# Side-chain preferences of a nanobody against a HicA-family toxin

The surface that this nanobody covers on its target, an addiction module toxin of the HicA family, is built from strands, the loop connecting them, and neighbouring helices and loops. It is chemically mixed, with charged side chains lying among nonpolar ones.

Target sequence: MPSWSDLENFIKRDGWVLVRQNGRDKIYEKKLPNGEILRTAVSKGTGEIGKGLFNRILKQQLRVDKEYFNSIK

Starting nanobody: QVQLVETGGGLVQPGGSLRLSCTASGFTFRNYYMNWVRQAPGKGLEWLSLIMPSSGTTSYADSVKGRFTISRDNAKNTLYLQMNSLQPDDTAVYFCARGRLGHVSPNVEEFEHWGQGTQVTVSS

Here is the predicted structure of the unmutated complex.
């Protein structure tokens, strides 16, 4: 499973912008052409992201599939 | 060398349909957000649609929403635009375009690579 560092590497390469740092969490945003703003949080903790949480982050927050994530991270 | 080549343009009657294709080479197509843009006679460039690299997630300009459908086939390095209910004011040269990795802005000045375009003419 990917680490929080792998997630942050993907987020930076996928063009997200850091908008807030809240203790151990970094909040990133990406503005879509239709004006919609996507938001995701990255923990500064170590270790791997749990499978269920990672699948939700991909689908609901990042709106990308695992293949793209793995090719970019 | 990045190359984008549009095909599928032509003459169609009002209310008709066309499907445009854009074949990509010289880069890893599946990693890029892809766009369709058009330029009507005597007009500026109009961004039409964007598709994300990995999903069916799409975005459309209000002028084409509901009538045009963007799609992609990453195995064939090909981007598509299905255009339905065409009207005379859809007459334009249609381009596929690509920005930098991760780019999602509709701002056409930020696109780095363009195809040569394909002419679509809607006339009775």
């Amino acid at each position: 499973m990917p680490s929080w560092s792998d997630l942050e590497n993907f987020i930076k390469r996928d063009g997200w912008v850091l908008v807030r740092q809240n203790g151990r969490d970094k909040i990133y945003e990406k503005k879509l052409p239709n004006g919609e703003i996507l938001r995701t949080a990255v923990s500064k903790g170590t270790g791997e992201i749990g499978k269920g949480l990672f699948n939700r982050i991909l689908k609901q927050q990042l709106r990308v599939d695992k293949e793209y994530f793995n090719s970019i991270k | 060398q990045v190359q984008l080549v549009e095909t599928g343009g032509g003459l169609v009657q009002p209310g008709g349909s066309l499907r445009l294709s854009c074949t990509a080479s010289g880069f890893t197509f599946r990693n890029y957000y892809m766009n369709w843009v058009r330029q009507a006679p005597g007009k500026g460039l109009e961004w039409l649609s964007l598709i994300m690299p990995s999903s069916g997630t799409t975005s459309y300009a209000d002028s084409v929403k509901g009538r045009f459908t963007i799609s992609r086939d990453n195995a064939k390095n090909t981007l598509y635009l299905q255009m339905n209910s065409l009207q005379p004011d859809d007459t334009a040269v249609y381009f596929c375009a690509r920005g930098r990795l991760g780019h999602v802005s509709p701002n056409v000045e930020e696109f780095e690579h363009w195809g040569q375009g394909t002419q679509v003419t809607v006339s009775s």

Residues are numbered sequentially along each chain, without an antibody numbering scheme. All structures and effects on binding are computed rather than measured, and may be mistaken.

At the start, the binder's CDR1 loop meets helical target residues: Arg30 forms a salt bridge with Glu67, and Asn31 hydrogen-bonds to Ser71 and touches Ile72. Binder Tyr33 hydrogen-bonds to target Asp14 and Lys30, while binder Trp47, Ser59 and Pro106 gather around target Pro33. Each trial makes one or more swaps in the parent, the best design up to that point.

## 1. M52F

M52F, in CDR2, is predicted to be very helpful and gives a new parent. The methionine only grazes target Arg63, whereas phenylalanine packs against target Leu32, Leu38 and Arg63. Its broad, rigid ring probably suits the nonpolar patch formed by the leucines and the arginine's hydrocarbon stem. Elsewhere, binder Tyr33 and Thr57 settle against target Asp14 and Arg63 respectively, and binder Ser59 gains a hydrogen bond to target Asn34.

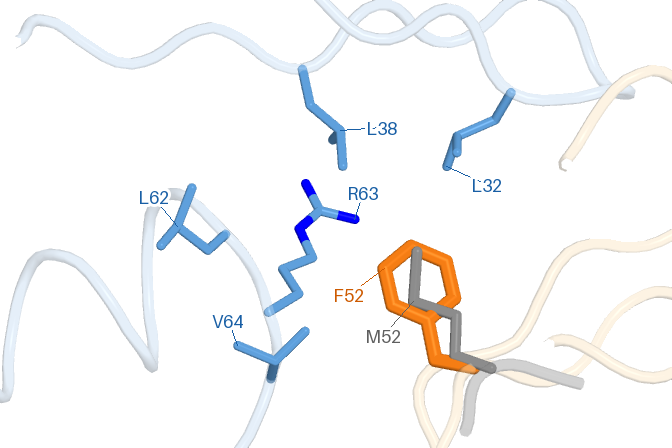
M52F, with the old side chain in gray, the new one in orange, and target residues including Leu32, Leu38 and Arg63 in blue. Dashes in these pictures mark polar contacts in a single prediction; a bond that most other predictions lack is treated as absent in the text.

## 2. P106V

The CDR3 swap P106V is predicted to be harmless but no real gain, so the parent stays. Valine rests on target Pro33 as proline does, suggesting that either small nonpolar residue serves here. A new hydrogen bond from binder Ser54 to the backbone of target Asp65 brings no evident benefit.

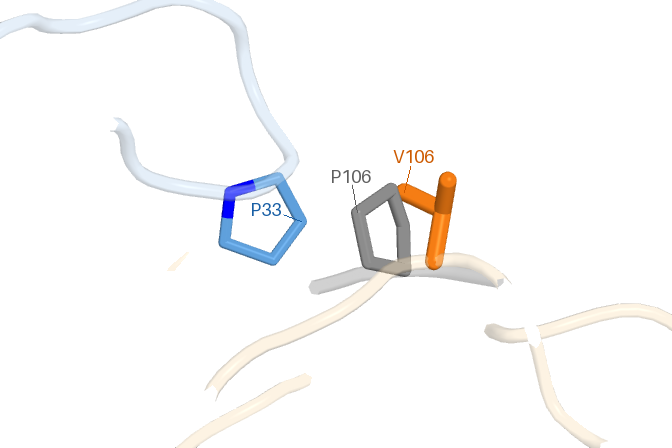
P106V beside target Pro33.

## 3. N31V+V104F+S105F

With N31V+V104F+S105F, the nanobody is predicted to bind far more weakly. In CDR1, Val31 cannot keep the hydrogen bond to target Ser71 and lies against target Glu67 and Tyr68. In CDR3, Phe104 reaches target Gly15 as well as Lys30, while Phe105 finds no lasting partner. Despite gains elsewhere, binder Gly102 loses its backbone hydrogen bond to target Lys30, and binder Tyr33 its packing on target Asp14. No single swap can be blamed.

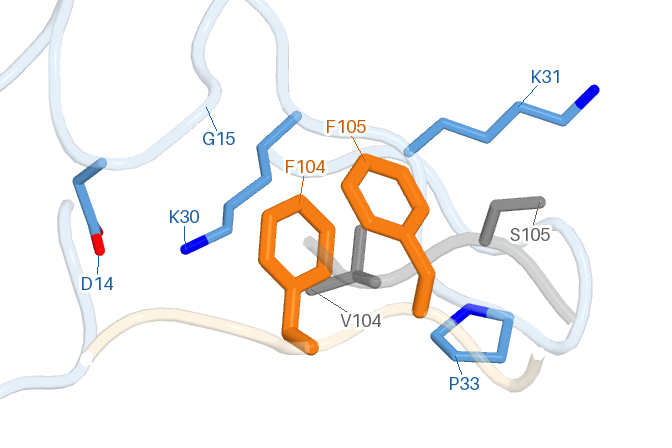
V104F+S105F near target Gly15, Lys30 and Pro33.

## 4. N107P

N107P is predicted to be harmful. Neither residue at this CDR3 position keeps contact with the target, so the effect is presumably indirect: proline restricts the backbone and may reshape the loop. Binder Gly102 loses its bond to target Lys30, and binder Asn31 and Leu50 lift off target Ile72 and Pro33 respectively. A new salt bridge between binder Arg30 and target Asp65 does not compensate.

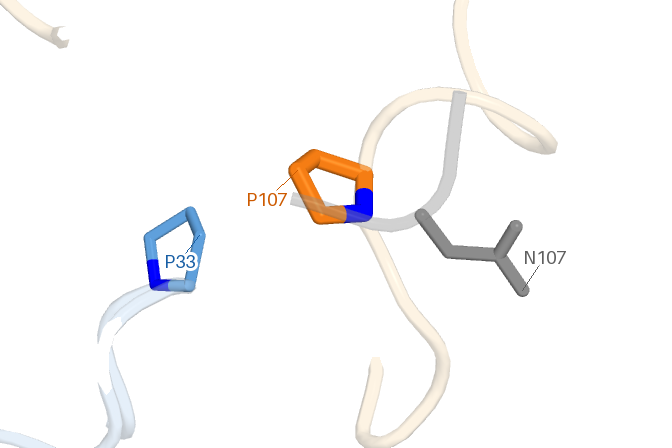
N107P shown with target Pro33.

## 5. P53E

The P53E variant is predicted to bind much more weakly. In the parent, this CDR2 proline lies against the ring of target Tyr68. The variant cannot be placed reliably on the target, so its contacts are unknown. Plausibly, glutamate both loosens the loop and brings a negative charge close to target Asp65.

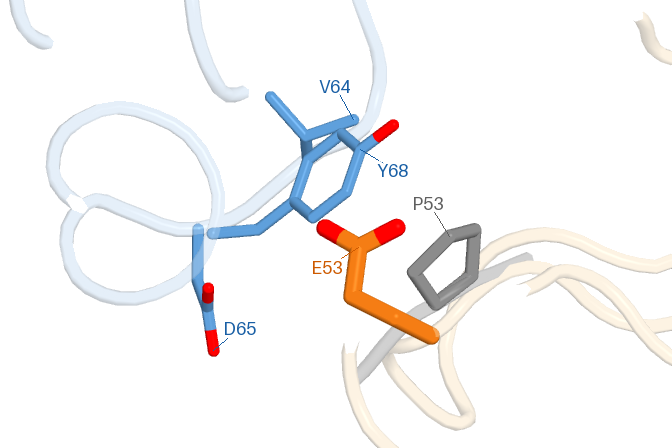
P53E laid onto the parent's pose, with target Val64, Asp65 and Tyr68.

## 6. F52Q

F52Q is predicted to be very harmful. Glutamine hydrogen-bonds to the backbone of target Arg63 but gives up the packing on target Leu32 and Leu38. The supporting contacts that binder Tyr33, Thr57 and Ser59 gain in trial 1 also disappear. A polar bond appears to be a poor exchange for covering this nonpolar patch.

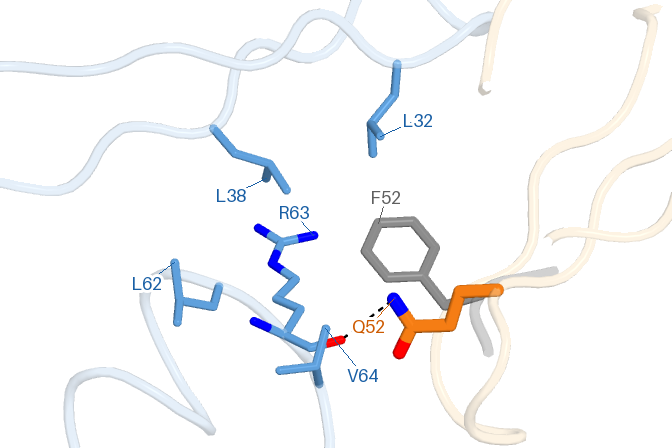
F52Q among target Leu32, Leu38 and Arg63.

## 7. G102R

Far weaker binding is predicted for G102R. In the parent, this CDR3 glycine hydrogen-bonds through its backbone to target Lys30. Arginine instead bonds to the backbone of target Arg13 and lies against target Arg13 and Asp14, while binder Val104 leaves target Lys30 and binder Asn31 leaves target Ile72. Making room for a side chain probably displaces the loop, at a cost that the new contacts do not repay.

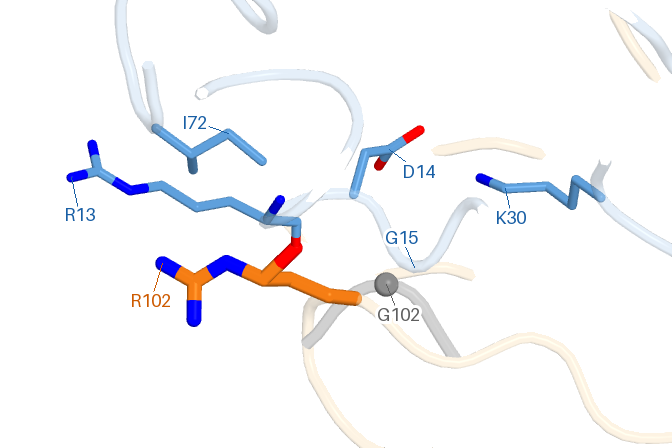
G102R with target Arg13, Asp14 and Lys30.

## 8. F52L

The swap F52L is predicted to be strongly harmful. Leucine keeps contact with target Arg63 but no longer packs against target Leu32 or Leu38. Nonpolar character alone therefore seems insufficient at binder position 52, where the reach and flat face of the phenyl ring probably matter too.

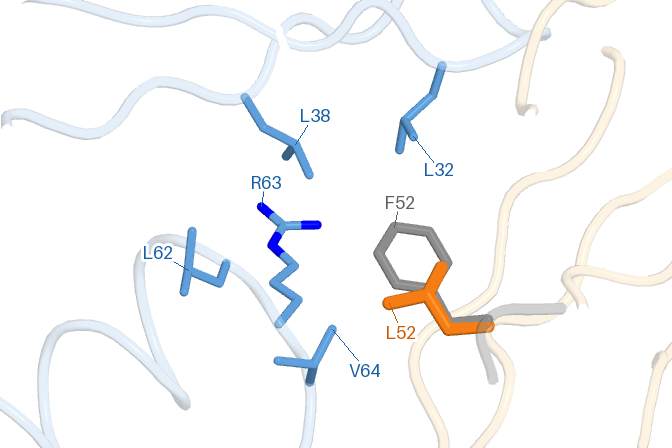
F52L beside target Leu32, Leu38 and Arg63.

## 9. S59K

S59K is predicted to make the nanobody bind far more weakly. The parent's CDR2 serine hydrogen-bonds to target Asn34, in the loop between the strands. No dependable complex emerges for the variant, so it is only an inference that the long, charged lysine fits badly where a short hydroxyl side chain serves.

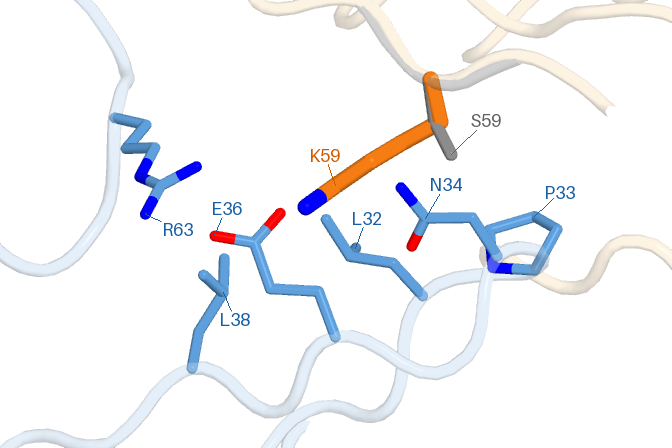
S59K laid onto the parent's pose, near target Pro33, Asn34 and Glu36.

## 10. S55G+T57Y+L101R

The S55G+T57Y+L101R variant is predicted to bind more tightly and becomes the parent, with Phe52 retained. In CDR2, Thr57 touches only target Arg63, whereas Tyr57 spreads across target Leu32, Glu36, Leu38 and Arg63 and hydrogen-bonds to Glu36. Gly55 gives up serine's bond to the backbone of target Arg63 and its contact with target Val64. In CDR3, Arg101 rests on target Ile72, as leucine does.

The backbone of binder Tyr60 also gains a bond to target Asn34, while binder Asn31 loses contact with target Ile72. Tyrosine, with a ring for the leucines and a hydroxyl for the carboxylate, is an attractive explanation, but the swaps are not separated here.

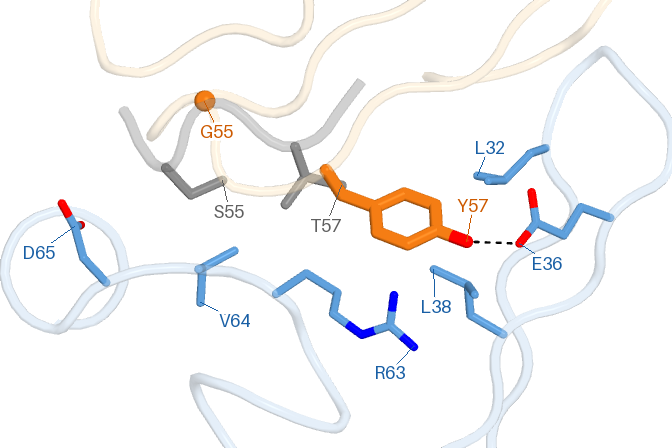
S55G+T57Y with target Leu32, Glu36, Leu38, Arg63 and Val64.

## 11. P53N+S54G+G102M

Against the new parent, P53N+S54G+G102M is predicted to be very harmful. It replaces binder residues that meet target Tyr68, Asp65 and Lys30 respectively, and the variant's placement is too uncertain to show new contacts. The result agrees with the single swaps at binder positions 53 and 102, but reveals little about S54G.

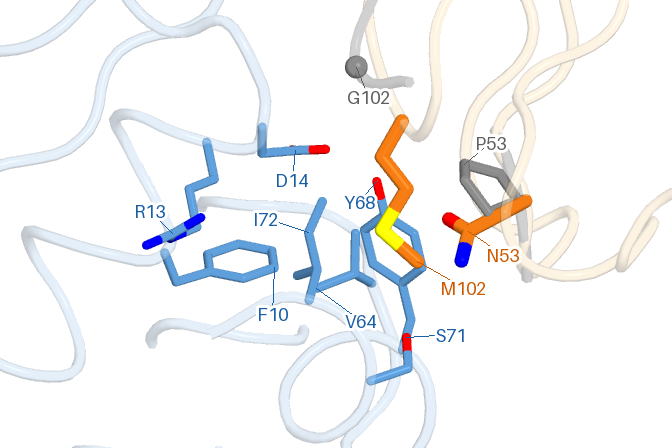
P53N+G102M laid onto the parent's pose, with target Arg13, Asp14 and Tyr68.

## 12. R30L+N31D+F52L

Much weaker binding is predicted for R30L+N31D+F52L. In the parent, Arg30 forms salt bridges with target Asp65 and Glu67, and Asn31 bonds to target Ser71. The variant has no trustworthy bound structure. Removing a positive charge and adding a negative one may be unfavourable beside this acidic stretch, but F52L is already very harmful alone and could account for the outcome.

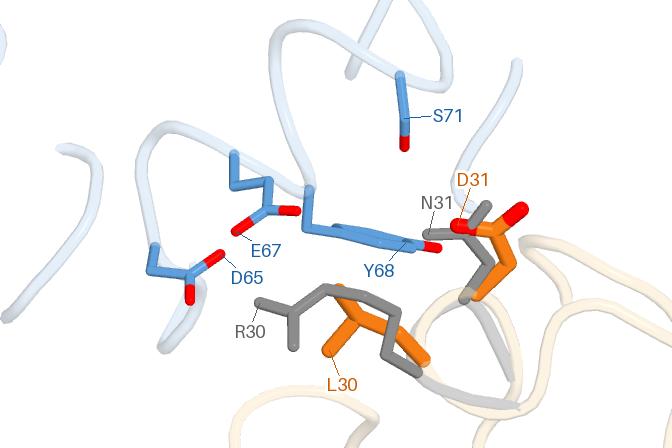
R30L+N31D laid onto the parent's pose, near target Asp65, Glu67 and Ser71.

## 13. V104Y

V104Y is predicted to be severely harmful. Valine sits against target Lys30 and Leu32, while tyrosine exchanges the Leu32 contact for target Gly15. Binder Gly102 also loses its backbone bond to target Lys30. The same loss accompanies Phe104 in trial 3, suggesting that an aromatic ring here is too bulky for CDR3 to stay seated.

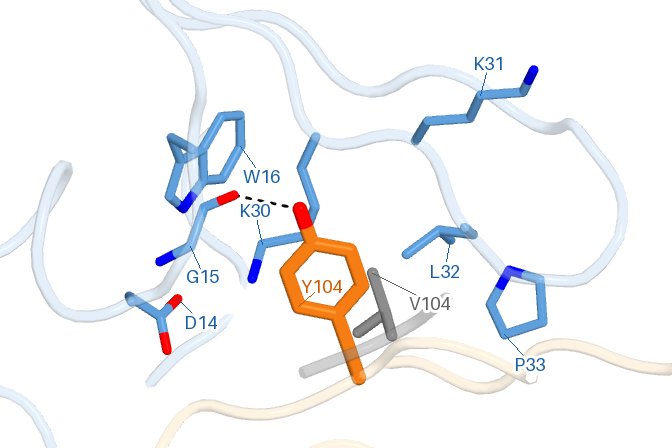
V104Y among target Gly15, Lys30 and Leu32.

## 14. Y33F+S59Y+G102I

The design carrying Y33F+S59Y+G102I is predicted to bind far more weakly. Each replaced binder residue hydrogen-bonds to the target in the parent: Tyr33 to Asp14 and Lys30, Ser59 to Asn34, and Gly102 to Lys30. Removing the hydroxyl at 33 and adding bulk at the other positions could disrupt these bonds, but the variant's position on the target is too doubtful to tell.

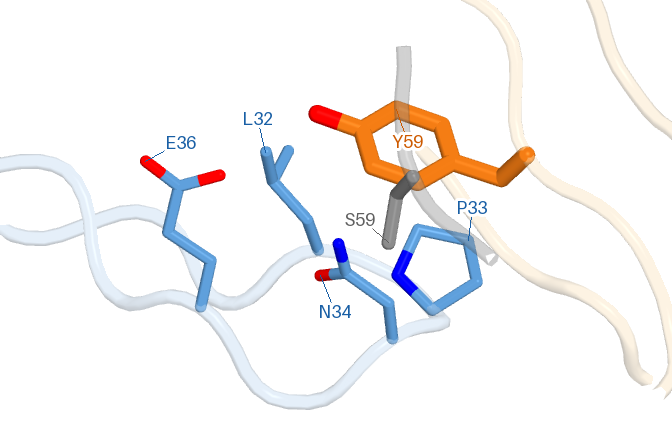
S59Y with target Leu32, Pro33, Asn34 and Glu36.

## 15. F52I+G55S+R101L

F52I+G55S+R101L is predicted to do considerable harm. Two swaps restore starting residues with little local change: Ser55 makes no persistent contact, and Leu101 still meets target Ile72. Ile52, however, only brushes target Arg63, and binder Tyr57 loses its hold on target Glu36 and Leu38, although binder Val104 gains contact with target Pro33. Phe52 may therefore help to position Tyr57, though the combined swaps leave this unproven.

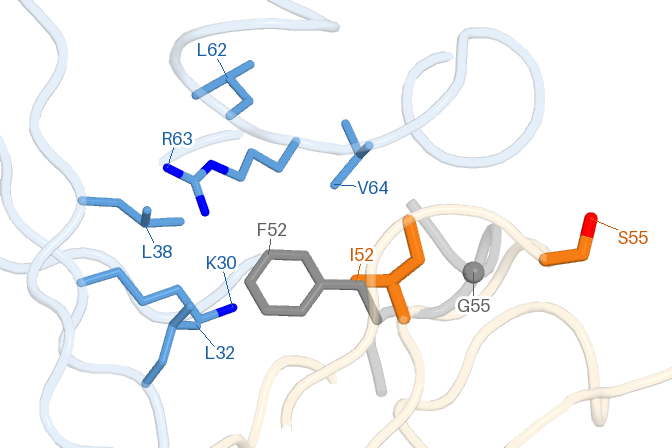
F52I+G55S near target Leu32, Leu38, Arg63 and Val64.

## 16. Y33H+G102T+V104I

With Y33H+G102T+V104I, binding is predicted to be much weaker. The shorter His33 makes only glancing contact with target Asp14, Lys30 and Tyr68, without tyrosine's hydrogen bonds. Thr102 trades the bond to target Lys30 for contacts with target Arg13 and Asp14, much as arginine does in trial 7. Ile104 adds contact with target Pro33 as binder Pro106 loses it. The lost hydrogen bonds are a likely cause, but their shares are unknown.

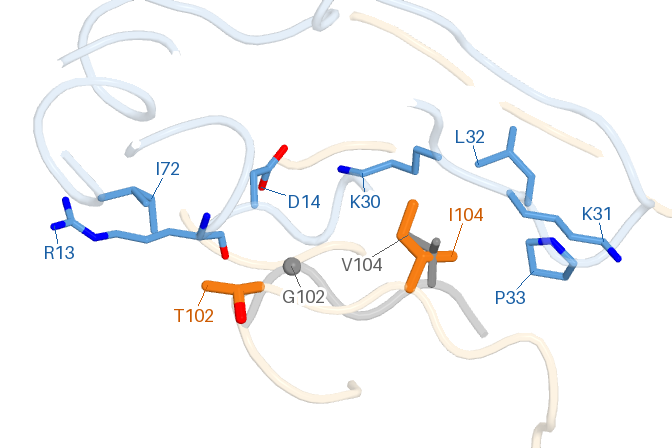
G102T+V104I with target Arg13, Asp14, Lys30 and Pro33.

## 17. Y57F+G102T+S105F

The combination Y57F+G102T+S105F is predicted to be very harmful. Phe57 still covers target Leu32, Leu38 and Arg63 but, lacking the hydroxyl, loses target Glu36, which bonds to binder Ser59 instead. Thr102 again leaves target Lys30 for Arg13 and Asp14. Phe105, like serine, only skims target Pro33, and binder Pro106 loses its contact there. Because position 102 changes too, the value of the tyrosine hydroxyl remains unresolved.

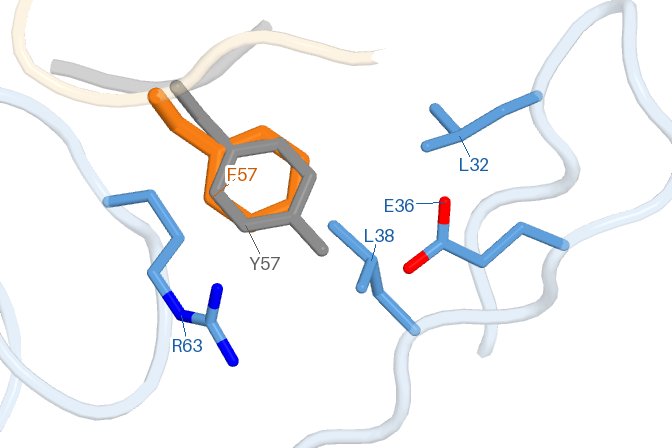
Y57F beside target Leu32, Glu36, Leu38 and Arg63.

## 18. F52H+P53Q+P106T

F52H+P53Q+P106T gives a nanobody predicted to bind far more weakly, and the parent is kept. More polar residues replace side chains that pack on the target's leucine patch, Tyr68 and Pro33 respectively. Poorer nonpolar packing is a reasonable guess, but there is no reliable complex in which to check it.

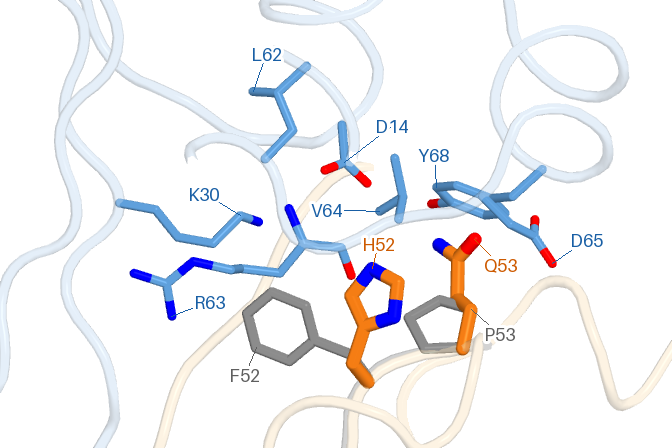
F52H+P53Q laid onto the parent's pose, with target Arg63, Val64 and Tyr68.

## The resulting design and what the target favours

The best design is that of trial 10, carrying M52F+S55G+T57Y+L101R. It is predicted to bind far more tightly than the starting nanobody, and its interface is modelled with confidence.

Final sequence: QVQLVETGGGLVQPGGSLRLSCTASGFTFRNYYMNWVRQAPGKGLEWLSLIFPSGGYTSYADSVKGRFTISRDNAKNTLYLQMNSLQPDDTAVYFCARGRRGHVSPNVEEFEHWGQGTQVTVSS

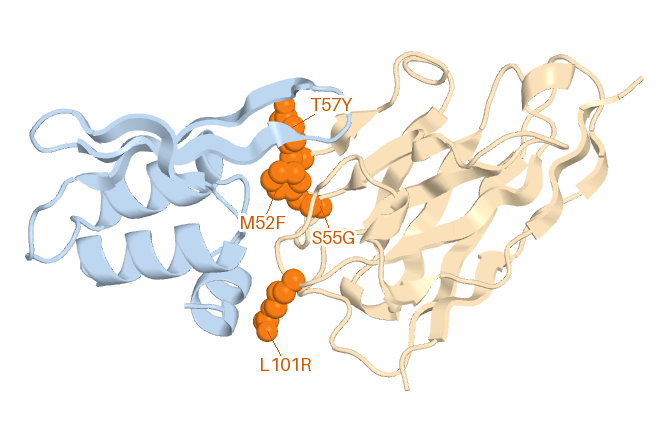
The whole final complex, with the target in pale blue, the binder in pale orange, and side chains that differ from the start as orange spheres.

The predictions favour aromatic cover for target Leu32, Leu38 and Arg63. Phenylalanine at binder position 52 has the clearest support, outperforming methionine, glutamine and leucine in single swaps. Tyrosine at 57 extends that cover and reaches target Glu36, although its benefit is seen only together with Gly55 and Arg101.

They also favour compact residues around those rings: proline at 53 against target Tyr68, serine at 59 by target Asn34, and glycine at 102 with valine at 104 against target Lys30. Binder position 106 accepts proline or valine. In CDR1, the best design keeps Arg30 beside acidic target Asp65 and Glu67, Asn31 bonded to target Ser71, and Tyr33 bonded to target Asp14 and Lys30, though none of these is tested alone.

The swaps to avoid, on these predictions, are polar or aliphatic replacements at binder position 52, glutamate at 53, lysine at 59, an added side chain at 102, an aromatic ring at 104 and proline at 107. New contacts are not enough in themselves: every variant seen to lose the backbone bond from binder position 102 to target Lys30 is predicted to bind more weakly, whatever it gains elsewhere.